The site posed a problem of mixed chemistry: aromatic and aliphatic side chains, which are costly to leave in water, lay among polar and acidic groups, which are costly to bury without a partner. It belonged to an SH3b domain-containing protein from Ruminococcus albus, and the binder was a nanobody. All structures and binding outcomes here were predicted by computer, not measured.

Target: MANFKRRVLSAAVSLLMFGTAAGTAAGTACVVSQPITASAYTSWGGYNSPTYIKAKSGLNMRTGAGTNYKKITAIPYGTWVTTTRLSDNGWAYVTYKTKKKTYYGWIFLNNAQYAEVYLD

Starting nanobody: QVQLVESGGGLVQAGGTLKLSCAASGSISSFFLLAWYRQAPGKQRELVASILSFGRTTYADSVKGRFTISKDNAENTLYLRMNSLKPEDTAVYYCKATLVTPDSRTDYWGQGTQVTVSS

Folding the sequences together gives this model.
Amino acid sequence: MANFKRRVLSAAVSLLMFGTAAGTAAGTACVVSQPITASAYTSWGGYNSPTYIKAKSGLNMRTGAGTNYKKITAIPYGTWVTTTRLSDNGWAYVTYKTKKKTYYGWIFLNNAQYAEVYLD
Amino acid sequence: QVQLVESGGGLVQAGGTLKLSCAASGSISSFFLLAWYRQAPGKQRELVASILSFGRTTYADSVKGRFTISKDNAENTLYLRMNSLKPEDTAVYYCKATLVTPDSRTDYWGQGTQVTVSS
């Protein structure tokens, strides 16, 4: 996969530099946009973070970090879940425990607007 | 369109301190991830430090304990405080801001600021 985590492709990133010679600071922003696909995101584990579902209509849990992945279930507003992984495209892999079953899947955080992750 | 402008680079002796700034011309509170990268001549651009919208920070092993990333949402500015600088820290430093939707990721990059650490 083209891996979007912190693996820096120096040649591609060099296209983002304009202006002055090396060693001189200059301000010109460059934009790189990529659509999200099944293999387009990178994730990191090592979290065990309480996470509160803030979206008033609840939040869909999916099999992958993107809307092109199948829905597993919906998590109601006001639910506490546990984040164990984060993706570079703004999703969290969570453990959602109910009375009957434990679910595992991805939710979109919208930074902290849909779900807020509390770091230990 | 978001613009990022780095400043605060320069020449400093080994052991010295610099504070880099990255001013954003947009809504900085909307970004999922803010980061500093660096690129030395002849090397690949590498992550130095990152900060998530909810505050989690990450550092490259080579800078842990010496560098501190922070942000100020009111000033729309990302910072990198660099202590105990070494000649190996010499590079062009770049600011990155990442905006996400459920279906996309957009990276904005600054132009870079040179940091030179003399031995």

Numbering is sequential along each chain. Substitutions were made in the binder's best design so far, the parent.

## Round 1: V100G

V100, in CDR3, rested against target N89 and F108. With glycine there, the design ranked far lower. No reliable pose emerged, suggesting that the loop needed valine's bulk or stiffness.

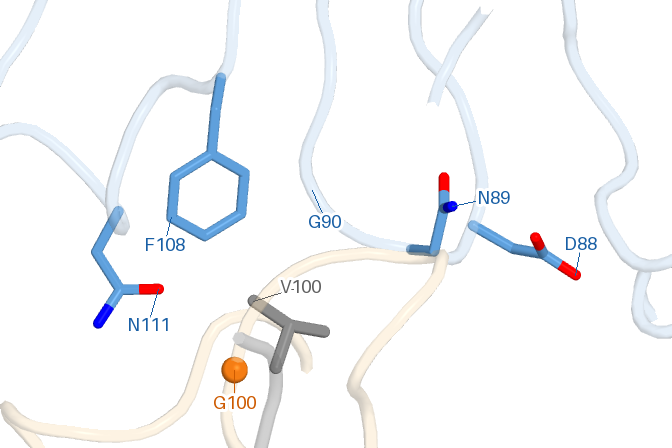
V100G laid onto the parent's pose near target N89 and F108, with the old side chain gray, the new residue orange and target residues blue. Throughout, dashed lines are the polar contacts of just the one model drawn; the text goes by what most predictions agree on, which may be fewer bonds.

## Round 2: P102M

The CDR3 proline lay against target T67 and F108. Methionine was predicted to weaken binding greatly. The binder could not be placed confidently, perhaps because proline's ring had held the loop in shape.

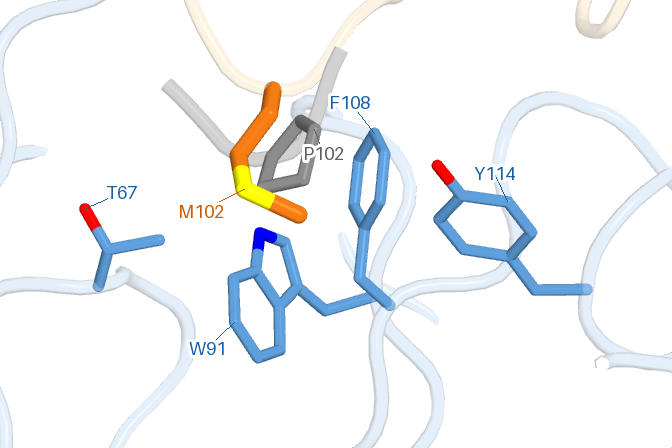
P102M with target T67, W91 and F108.

## Round 3: D103F

D103, also in CDR3, hydrogen-bonded to target T67 and paired backbones with I36. The substitution was far inferior by the score. Its pose was uncertain, but phenylalanine's side chain could not have replaced aspartate as a hydrogen-bond acceptor.

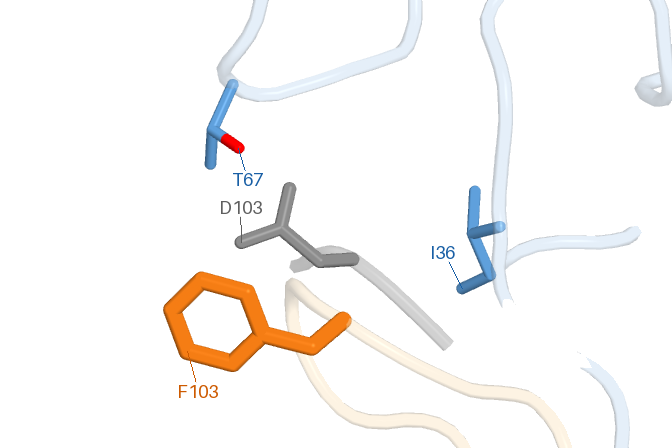
D103F with target I36 and T67.

## Round 4: R56F

In CDR2, R56 leaned on target Y47 and L119. The variant ranked higher and became the parent. In a shifted pose, F56 kept those neighbors and added L86, V117 and Y118, although binder F32 lost its backbone hydrogen bond to N111 and binder F54 left L119. An uncharged ring probably suited this hydrophobic patch better.

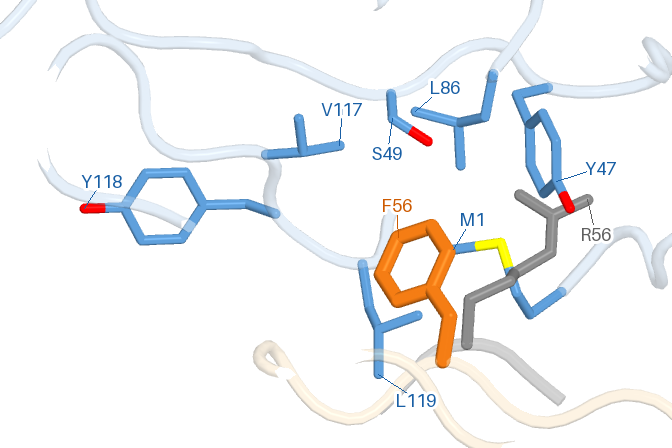
R56F among target Y47, L86, V117, Y118 and L119.

## Round 5: T58R

T58, in CDR2, touched target F4. Arginine was predicted to stabilize the complex and was carried forward. The pose moved again, and R58 lay against target W44, possibly gaining from a cation meeting an aromatic face.

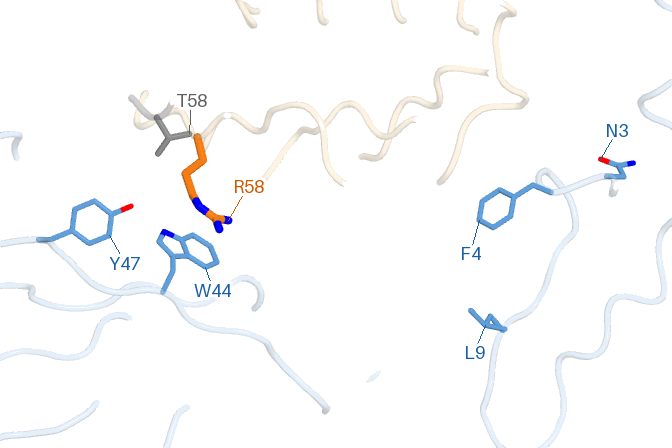
T58R with target F4, W44 and Y47.

## Round 6: F56R

This reversal removed the ring contacting target Y47, L86 and V117 through L119. The design ranked below the parent. Arginine retained Y47 and L119, hydrogen-bonded to S49 and formed a salt bridge with D120, while binder L52 lost target W44. The polar gains apparently did not repay the lost hydrophobic contact.

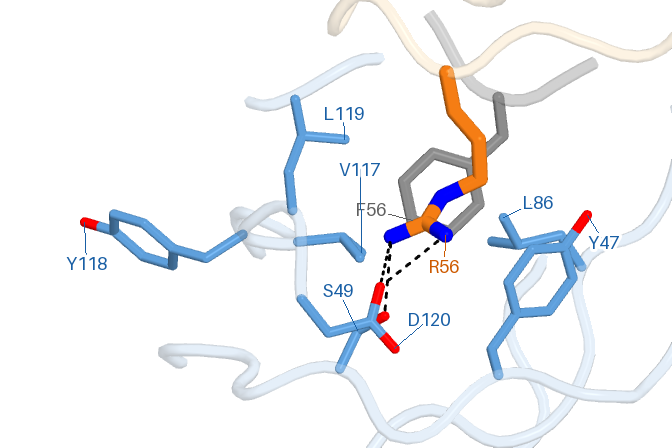
F56R with target Y47, S49, L119 and D120.

## Round 7: F32Y

F32, in CDR1, covered target D88, G90 and N111. Tyrosine left the score essentially unchanged and was not kept. It preserved those contacts and hydrogen-bonded to the target S87 backbone, perhaps only replacing a bond to water.

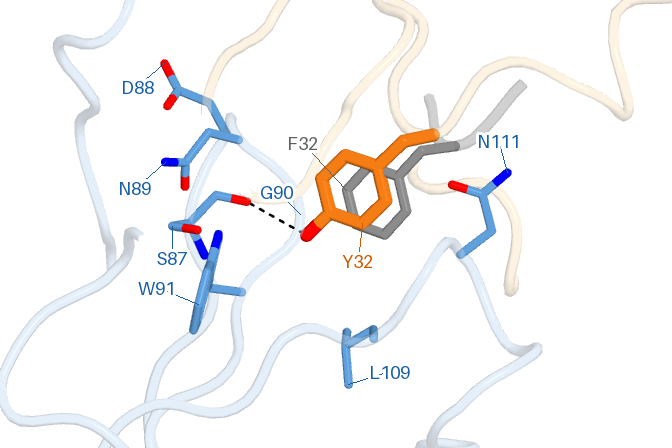
F32Y with target S87, D88, G90 and N111.

## Round 8: V100G

In the current parent, V100 touched target G90 as well as N89 and F108. Glycine was expected to make a much weaker binder. Again no trustworthy pose formed, so the CDR2 changes had apparently not relieved the need for this side chain.

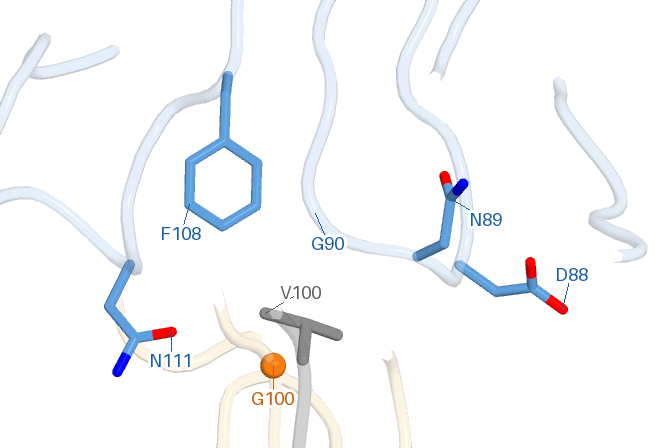
V100G laid onto the parent's pose near target N89, G90 and F108.

## Round 9: R58N

R58 sat against target W44. Asparagine was inferior by the score. It only grazed W44 and Y47, probably lacking the reach and charge to engage the indole.

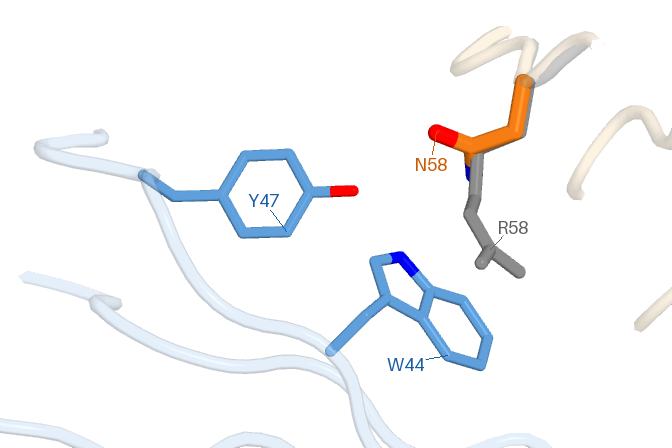
R58N with target W44 and Y47.

## Round 10: L33N

L33, in CDR1, contacted target D88. The substitution was predicted to destabilize the complex. N33 made no lasting target contact, and binder L52 lost target W44, hinting that leucine also supported CDR2.

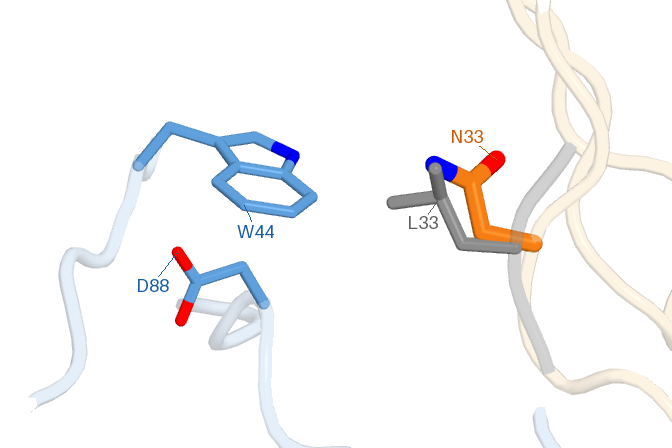
L33N with target W44 and D88.

## Round 11: F54I

The CDR2 ring of F54 met target L86, L109 and V117. Isoleucine ranked far lower. It missed L109, and binder F56 lost target Y118. Hydrophobicity alone seemed insufficient without the ring's breadth.

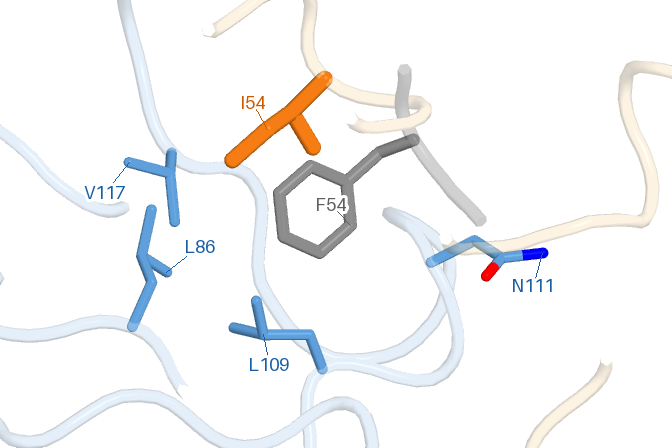
F54I with target L86, L109 and V117.

## Round 12: L33I

The leucine beside target D88 was exchanged for its isomer. A much weaker binder was expected. I33 still touched D88, but the pose shifted: binder R105 and D107 now paired backbones with target Q34 and V32, as in the starting design. R105 lost target A38 and A40, and binder V100 lost G90, while binder R58 gained a hydrogen bond to the S43 backbone. With round 10, this suggested that leucine's particular shape mattered.

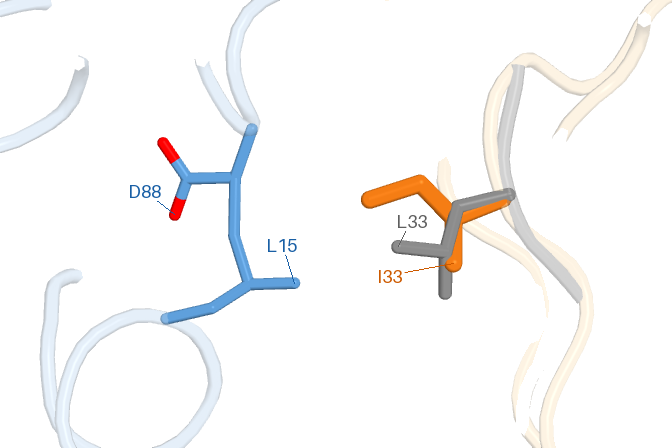
L33I with target L15 and D88, the old binder laid onto the new pose.

## Round 13: R105W

R105, in CDR3, formed a salt bridge with target D88, touched N89 and hydrogen-bonded to the A38 and A40 backbones. Tryptophan was predicted to weaken binding. In a shifted pose it lay against target R7, A40, Y41 and N89, without the salt bridge. Binder P102, T106 and D107 also lost hydrogen bonds, so the new packing probably cost the loop its polar anchoring.

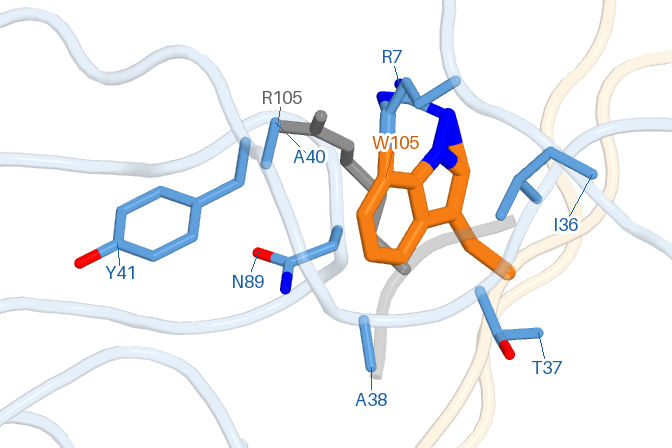
R105W with target R7, A38, A40, Y41 and N89.

## Round 14: T101V

T101, in CDR3, only brushed target N89, W91 and F108. Valine proved far inferior by the score. It still brushed N89 and F108, while target N111 gained a hydrogen bond from binder S53 and lost contact with binder F32. These small changes did not explain so large a drop.

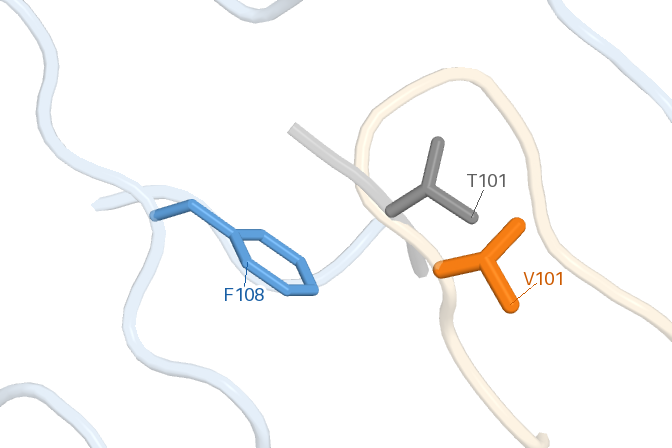
T101V beside target F108.

## Round 15: V100T

V100 was seated on target N89, G90 and F108. Threonine ranked about level, and the parent stayed. T100 kept the same neighbors, with small rearrangements around CDR1. Set against glycine, this suggested that a small branched shape counted for more than strict hydrophobicity.

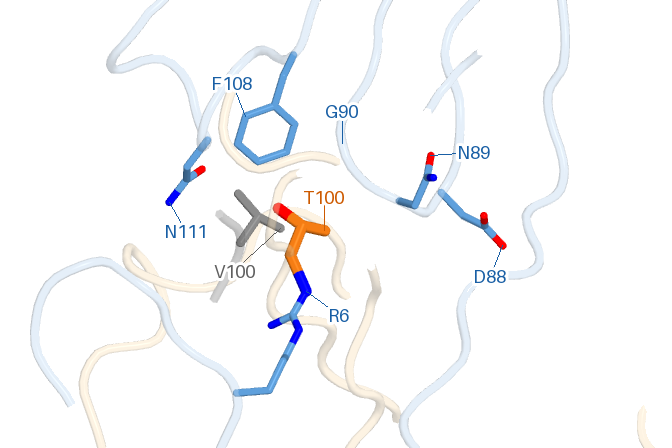
V100T with target N89, G90 and F108.

## Round 16: S29T

S29, in CDR1, barely reached target N111. Threonine made no appreciable difference to predicted binding and was not adopted. Its contact was equally faint, as might be expected at the interface's edge.

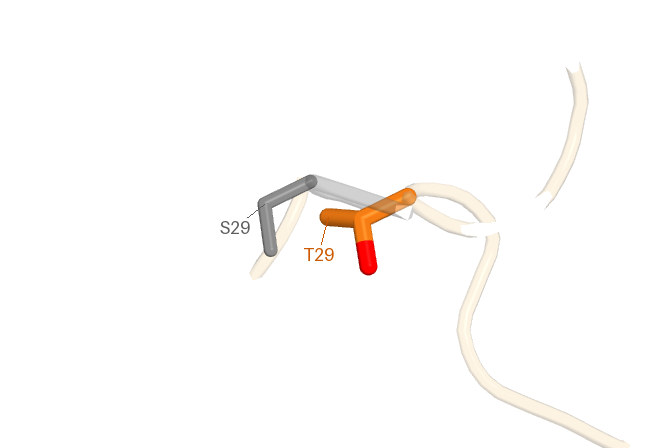
S29T, with no target residue close enough to be drawn.

## What the predictions favored

The best design, R56F+T58R, ranked far above the start and had a confidently predicted interface.

Final nanobody: QVQLVESGGGLVQAGGTLKLSCAASGSISSFFLLAWYRQAPGKQRELVASILSFGFTRYADSVKGRFTISKDNAENTLYLRMNSLKPEDTAVYYCKATLVTPDSRTDYWGQGTQVTVSS

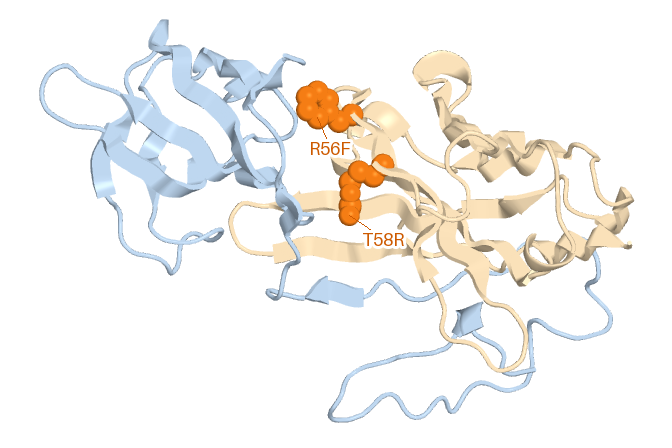
The final complex, target pale blue and binder pale orange, with the R56F and T58R side chains as orange spheres.

In CDR2, the predictions favored aromatic rings at binder positions 54 and 56 over the target's hydrophobic patch around L86 and V117, and a long cation at 58 against target W44. In CDR1, they favored leucine at 33 and accepted either phenylalanine or tyrosine at 32.

In CDR3, they favored a small branched residue at 100 and proline at 102 against target F108, threonine at 101, aspartate at 103 for target T67, and arginine at 105 for target D88, with the loop's backbone paired along target I36 to A38.

They disfavored glycine at 100, arginine at 56, asparagine at 58 and large hydrophobes in place of CDR3's charged residues. Even the conservative-looking L33I and T101V were predicted to weaken binding sharply.